Researcher: How does a binder cover a surface where greasy side chains and charges sit side by side? The target is a STAS/SEC14 domain-containing protein from Chondromyces, and the binder is a 90-residue helical miniprotein.

Target: MFLIKVDRIRALVLCTLWGRIELDEMRRFDTEFGDALTCLQGRNIRINADFRGLKPVAPQIAEILRRRQEHALDCGATKIAEVADSEVLSLQLTRIARESGADRITRRFPTDLAARVWLLDDQA

Starting binder: MKLTLEELRELQDKFLDFLDSVYKEYKENGKIPDDARETYRRYLKAIRDAAKANGREEIYDFARYLGDAVFGEVLDPDDYYELEREVEEQ

Predicted complex (target, then binder):
């Protein structure tokens, strides 16, 4: 399952993925997330990815995440906050971020609150 | 013992919990439980047998994929290659 919300005022993309996500559903996520990034291209994009309850993913789904992390960087993303509660999924996310280059802007948090505080901190 | 697809999914979830525990132990203590390799092989055999019985062999392939990710990270190369051989031979 997934949900995507866009805050155009803050250039913030909020996505939630959970359960055993299948490739068909992930392809719909892929399209909607890509449209959100394109819509915000050139802005100071910040992404909150809530993965609590998401099961570890198949290689094809991991590749979709990798490509969209590259796309996010290309569109101007500056912060990615991830929330995860699985050790195996966290290992997957760490490897995906290294492969996309998004590791330099990604932090993982145990709670949604901690993630949101870091994500909206405008200090530079 | 003949498992339904629902019971196979429950076995898969237990396997995921097991993998989580192995990686957590490695992160905290720099080593894995002494029985982790035997437990892993037993899970994979049970998942393989149940997946074949239900015509869902991709569930076994996925279990192998996740197991390789974890044990490839937490074992040195020689131990990992030996574990891989043991899994293939069972």
């Amino acid at each position: 399952m997934f949900l995507i919300k866009v805050d155009r005022i803050r250039a913030l993309v909020l996505c939630t993925l959970w359960g055993r996500i299948e490739l068909d559903e992930m392809r719909r996520f892929d399209t909607e997330f890509g449209d959100a990034l394109t819509c915000l291209q050139g802005r100071n994009i910040r992404i909150n990815a809530d993965f609590r309850g998401l099961k570890p993913v198949a290689p094809q789904i991991a590749e979709i995440l990798r490509r969209r992390q590259e796309h996010a960087l290309d569109c101007g993303a500056t912060k990615i906050a991830e929330v995860a509660d699985s050790e195996v999924l966290s290992l997957q996310l760490t490897r995906i971020a290294r492969e996309s280059g998004a590791d330099r802007i990604t932090r993982r948090f145990p709670t949604d609150l901690a993630a949101r505080v870091w994500l909206l901190d405008d200090q530079a | 013992m003949k498992l339904t697809l629902e019971e196979l999914r429950e076995l898969q979830d237990k396997f995921l919990d097991f993998l989580d525990s192995v990686y957590k132990e490695y992160k905290e203590n720099g080593k894995i439980p002494d029985d982790a390799r035997e437990t892993y092989r037993r899970y994979l055999k049970a998942i393989r047998d149940a997946a074949k019985a239900n015509g869902r062999e991709e569930i076994y392939d996925f279990a192998r994929y996740l197991g390789d990710a974890v044990f490839g990270e937490v074992l040195d190369p020689d131990d990992y290659y030996e574990l891989e051989r043991e899994v293939e031979e069972q």

Modeller: It has to shield the nonpolar patches without stranding the charges. The target presents a stretch from Lys55 to Pro59, with Arg20 nearby, and a largely helical one from Ser86 to Arg95. The binder meets them with helices 1 and 3. All structures and outcomes here are computed, and none has been measured.

Researcher: The starting design is our first parent. What does D20S/Y65F do? Binder Asp20, in helix 1, hydrogen-bonds to target Ser86 and the backbone of Glu87 and Val88. Binder Tyr65, in helix 3, rests against target Pro59.

Modeller: The modelled interaction gets much weaker, and no reliable complex emerges. Serine may be too short to replace the aspartate's hydrogen bonds, but the tyrosine's hydroxyl disappears too.

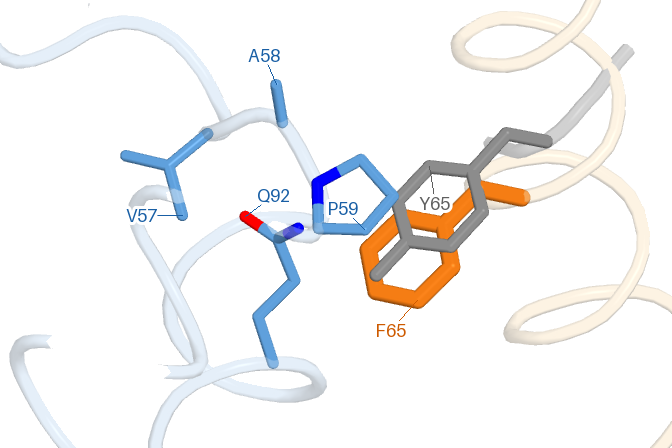
Y65F beside target Pro59 and Gln92, with the old side chain gray, the new one orange and target residues blue. Here and below, any dashes link polar atoms that lie close in one sampled model; only those that persist from model to model count as bonds in the text.

Researcher: And L19E/E73Q? Binder Leu19 only grazes target Val88, while Glu73, in helix 3, forms a salt bridge with target Arg95.

Modeller: That is computed to be very unfavorable. Gln73 finds no lasting partner, and binder Ala69 loses its backbone hydrogen bond to Arg95. Glu19 still just brushes Val88. Losing the ion pair and putting charge near a valine could both be costly.

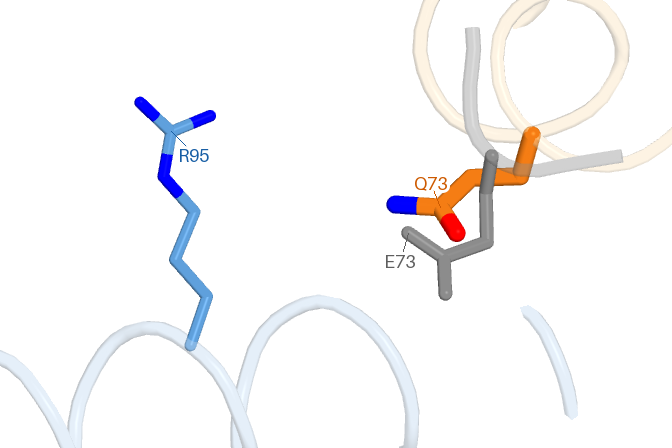
E73Q near target Arg95.

Researcher: What about F62M/Y65L, in helix 3? Binder Phe62 lies against target Val57 and Ala58, and Tyr65 against Pro59.

Modeller: The design is predicted to bind far more weakly, with no trustworthy placement on the target. Both replacements are nonpolar, so greasiness alone seems insufficient and shape may matter.

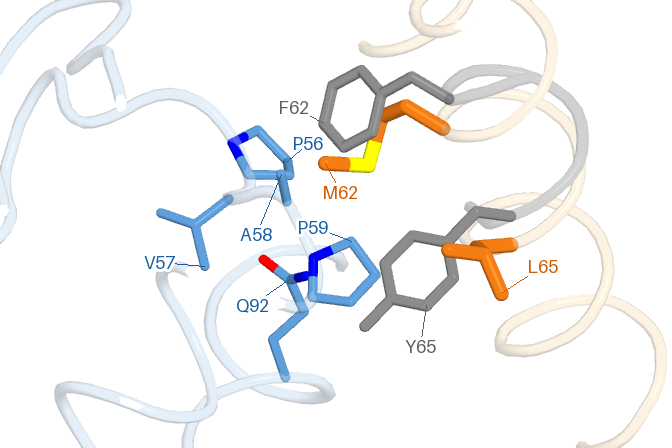
F62M/Y65L by target Val57, Ala58 and Pro59.

Researcher: Take Y65H/A69G. Besides Tyr65 on target Pro59, this involves binder Ala69, whose backbone hydrogen-bonds to target Arg95.

Modeller: Here the modelled interaction weakens, although His65 and Gly69 keep both contacts. The smaller ring may cover less of the proline, and glycine tends to destabilize a helix.

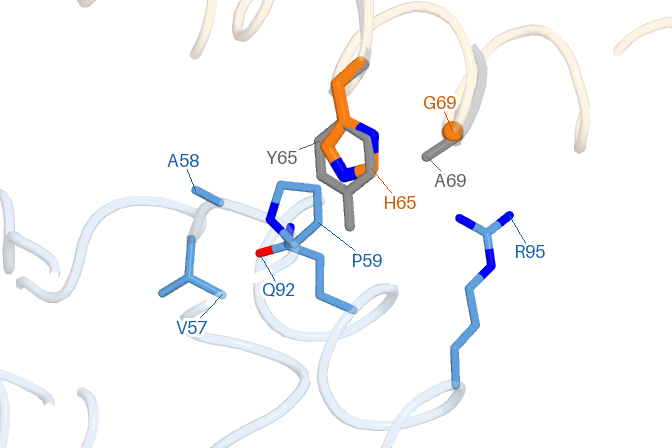
Y65H/A69G with target Pro59, Gln92 and Arg95.

Researcher: How does L16A/K27M fare, in helix 1? Binder Leu16 sits against target Pro56, and Lys27 pairs with target Glu87.

Modeller: Predicted binding is much weaker. Ala16 still touches Pro56, but Met27 has no steady contact. The lost salt bridge or the shorter side chain over the proline could be responsible.

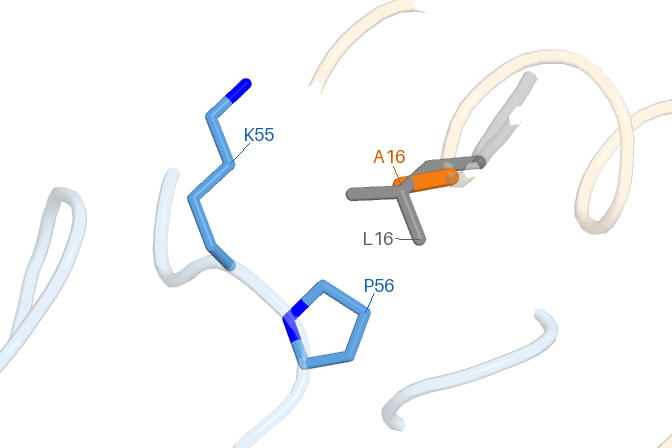
L16A beside target Lys55 and Pro56.

Researcher: Next comes A69M/Y81D. Binder Ala69 offers its backbone bond to target Arg95, and Tyr81, in helix 4, has no regular target contact.

Modeller: The modelled interaction gets stronger, making this the new parent. Met69 keeps the backbone bond and nestles against target Leu91, Gln92 and Arg95, while binder Tyr65 gains a hydrogen bond to Gln92. Methionine probably fills space that alanine leaves empty. Asp81 stays off the interface, though an indirect contribution is possible.

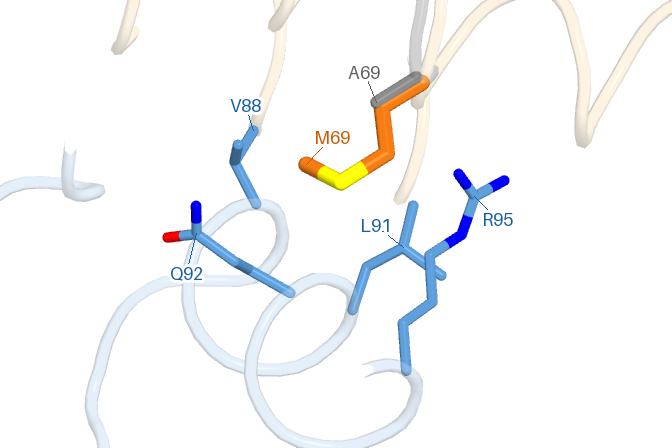
A69M among target Val88, Leu91, Gln92 and Arg95.

Researcher: What follows from Y23G/Y65E? Binder Tyr23, in helix 1, covers target Glu87 and Leu91, and Tyr65 now engages both Pro59 and Gln92.

Modeller: Against the new parent, it is computed to be unfavorable. Gly23 scarcely reaches Glu87, Glu65 scarcely reaches Pro59, and binder Val70 leaves target Val88. Removing both rings likely strips away too much packing surface.

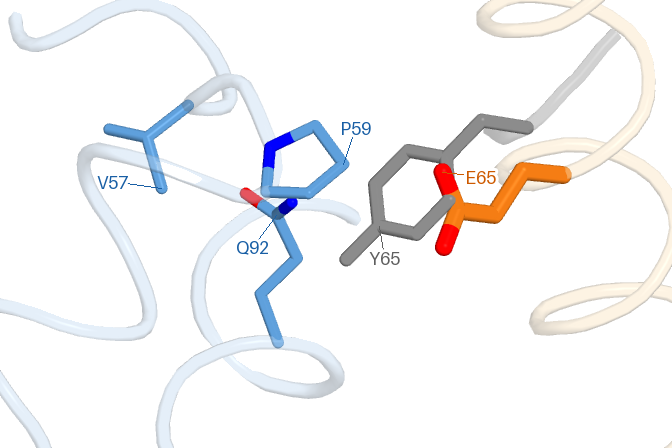
Y65E near target Val57, Pro59 and Gln92.

Researcher: And Y65D/M69S? Binder Tyr65 spans target Pro59 and Gln92, and Met69 lies along Leu91, Gln92 and Arg95.

Modeller: The modelled interaction becomes far weaker. Asp65 loses touch with the target, and Ser69 offers only a hydrogen bond to Arg95. Binder Leu66 picks up target Val88 and Gln92, but the salt bridges from binder Asp13 to Lys55 and Glu73 to Arg95 vanish. Short polar side chains apparently cannot fill this part of the interface.

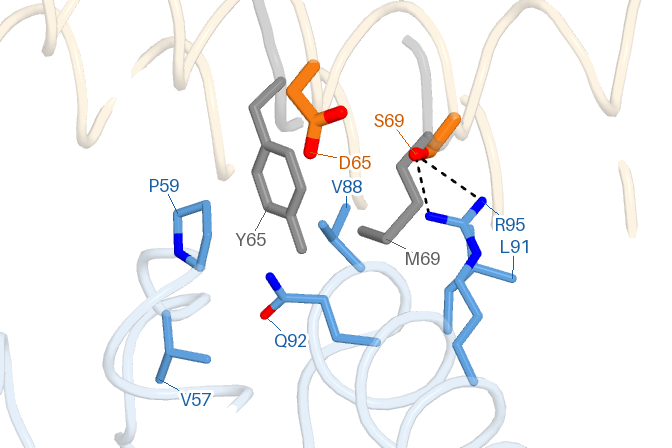
Y65D/M69S facing target Pro59, Leu91, Gln92 and Arg95.

Researcher: Consider Q12E/F62K. Binder Gln12, in helix 1, skims target Arg20, and Phe62 in this parent contacts Pro56, Val57 and Ala58.

Modeller: This version is predicted to bind more tightly and becomes the parent. Glu12 forms a salt bridge with Arg20. Lys62 keeps the packing on Val57 and Ala58 and hydrogen-bonds to the Pro56 backbone, despite lying near the like-charged Arg20. Lysine combines a greasy stem with a donor tip, which may suit this loop, though either substitution could drive the gain.

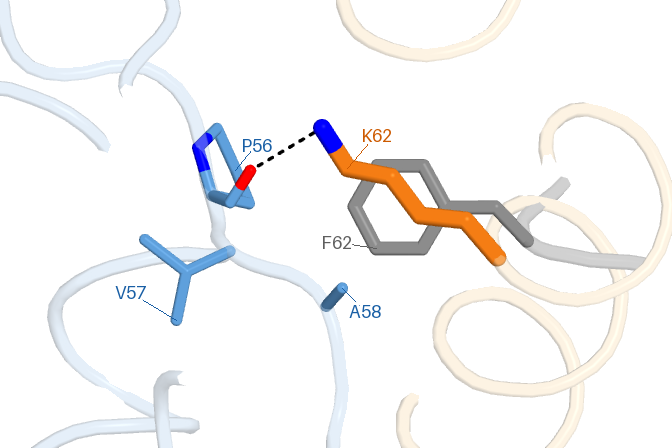
F62K against target Pro56, Val57 and Ala58.

Researcher: What happens with Y23L/G72E? Binder Tyr23 touches target Glu87 and Leu91, whereas Gly72, in helix 3, has no steady partner.

Modeller: The pair is computed to be favorable, and both carry forward into the parent. Leu23 adds target Val88 to the tyrosine's contacts, and Glu72 joins binder Glu73 in pairing with Arg95. A snugger nonpolar fit, the added ion pair and a helix with one less glycine may all help.

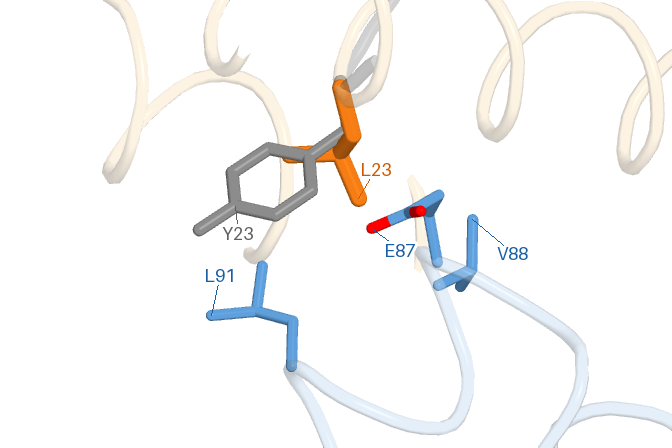
Y23L beside target Glu87, Val88 and Leu91.

Researcher: Then D13V/L66E? Binder Asp13, in helix 1, bridges target Arg20 and Lys55, and Leu66, in helix 3, leans on Pro56.

Modeller: Predicted binding weakens sharply. Val13 loses both salt bridges, while Glu66 remains against Pro56. That plausibly deprives basic residues of a partner while pushing an acid into nonpolar surroundings.

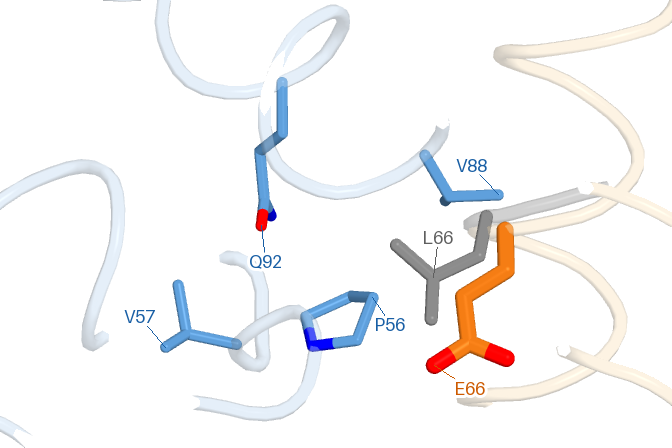
L66E near target Pro56, Val57 and Val88.

Researcher: How about L23F/Y65R? Binder Leu23 meets target Glu87, Val88 and Leu91, and Tyr65 still holds Pro59 and Gln92.

Modeller: The modelled interaction is weaker. Phe23 misses Val88, though binder Asp20 now packs there, and Arg65 keeps Pro59 but drops the Gln92 hydrogen bond. Either loss could matter.

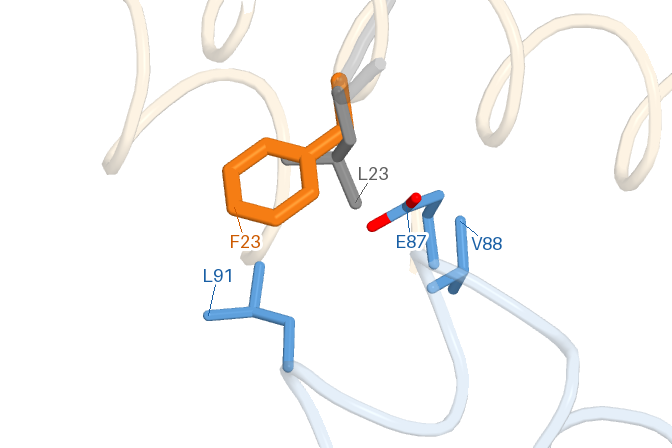
L23F with target Glu87, Val88 and Leu91.

Researcher: What of E58D/D76P? Neither binder Glu58, in helix 3, nor Asp76, in a loop, makes steady contact with the target.

Modeller: Predicted binding is essentially unchanged, so the parent stays. The new residues also remain clear of the target, which probably explains the tolerance.

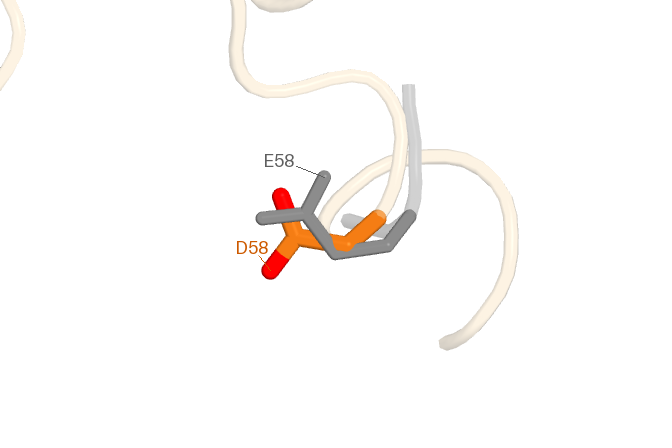
E58D, with no target residue close enough to be drawn.

Researcher: And L23Y/Y65K? This restores the original tyrosine where binder Leu23 touches target Glu87, Val88 and Leu91, and replaces Tyr65 at Pro59 and Gln92.

Modeller: It is computed to be unfavorable. Tyr23 lacks the Val88 contact, and Lys65 reaches Pro59 without bonding to Gln92. As with phenylalanine, a ring at position 23 seems to fit less well than leucine, but both comparisons also change position 65.

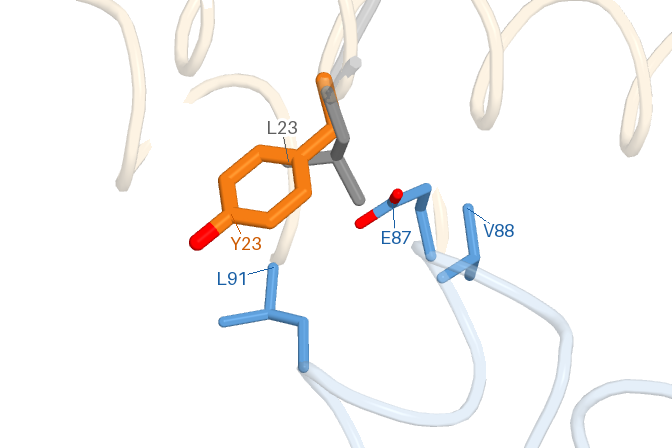
L23Y next to target Glu87, Val88 and Leu91.

Researcher: What does L19Y/K24P give, in helix 1? Binder Leu19 hardly meets target Val88, and Lys24 lies against Glu87.

Modeller: The design is predicted to bind more weakly. Tyr19 now packs against Val88 and Pro24 still touches Glu87, so the contacts do not explain it. Proline, lacking a backbone NH, may distort the helix.

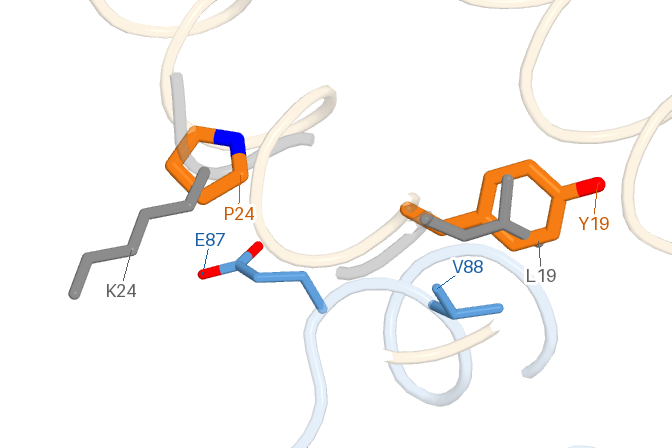
L19Y/K24P near target Glu87 and Val88.

Researcher: And the round with L16E/R56K? Binder Leu16 rests on target Pro56, while the binder's own Arg56, in a loop, has no lasting target contact.

Modeller: The modelled interaction stays about the same, and the parent is retained. Glu16 keeps Pro56 and adds a salt bridge to target Arg20, while Lys56 stays uninvolved. Binder Leu66 gains packing on target Gln92, but Tyr65 loses its hydrogen bond there, so gains and losses may cancel.

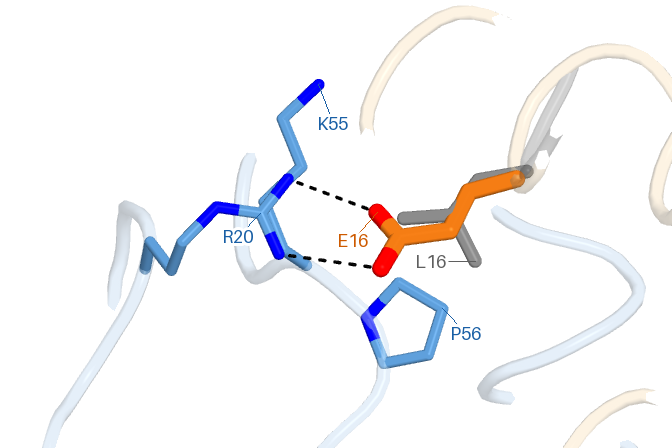
L16E among target Arg20, Lys55 and Pro56.

Researcher: Which design is best overall?

Modeller: The one carrying Q12E/Y23L/F62K/A69M/G72E/Y81D. It is predicted to bind much more tightly than the start, with a confidently modelled interface.

Final binder: MKLTLEELRELEDKFLDFLDSVLKEYKENGKIPDDARETYRRYLKAIRDAAKANGREEIYDKARYLGDMVFEEVLDPDDYDELEREVEEQ

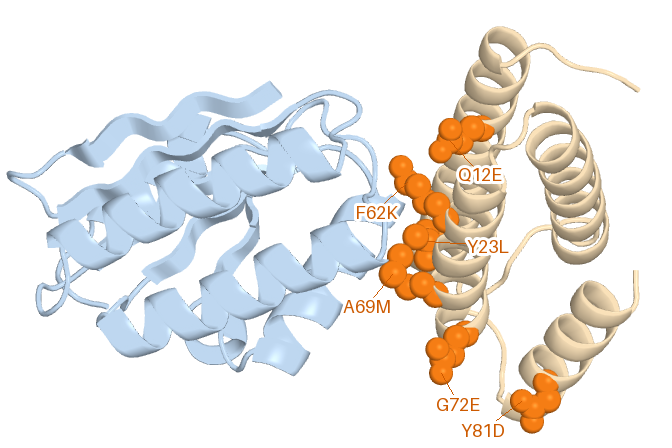
The final complex, with the target pale blue, the binder pale orange and side chains that differ from the start as orange spheres.

Researcher: So what does this target want from a binder?

Modeller: The predictions favor a packed center edged with complementary charges, though the paired substitutions leave individual credit uncertain. They favor acids at binder positions 12 and 13 for target Arg20 and Lys55, acids at 72 and 73 for Arg95, and Lys27 for Glu87. Binder Asp20 supplies hydrogen bonds to Ser86 and the neighboring backbone, and Lys62 supplies one to the Pro56 backbone.

For packing, they favor binder Leu23, Met69 and Val70 against the target's Val88 and Leu91 patch, with Leu66 and either leucine or glutamate at 16 over Pro56. Tyrosine at 65 suits Pro59 and Gln92, and every round replacing it weakens predicted binding. They argue against removing the salt bridges, shrinking the central side chains, or putting glycine or proline into the contacting helices.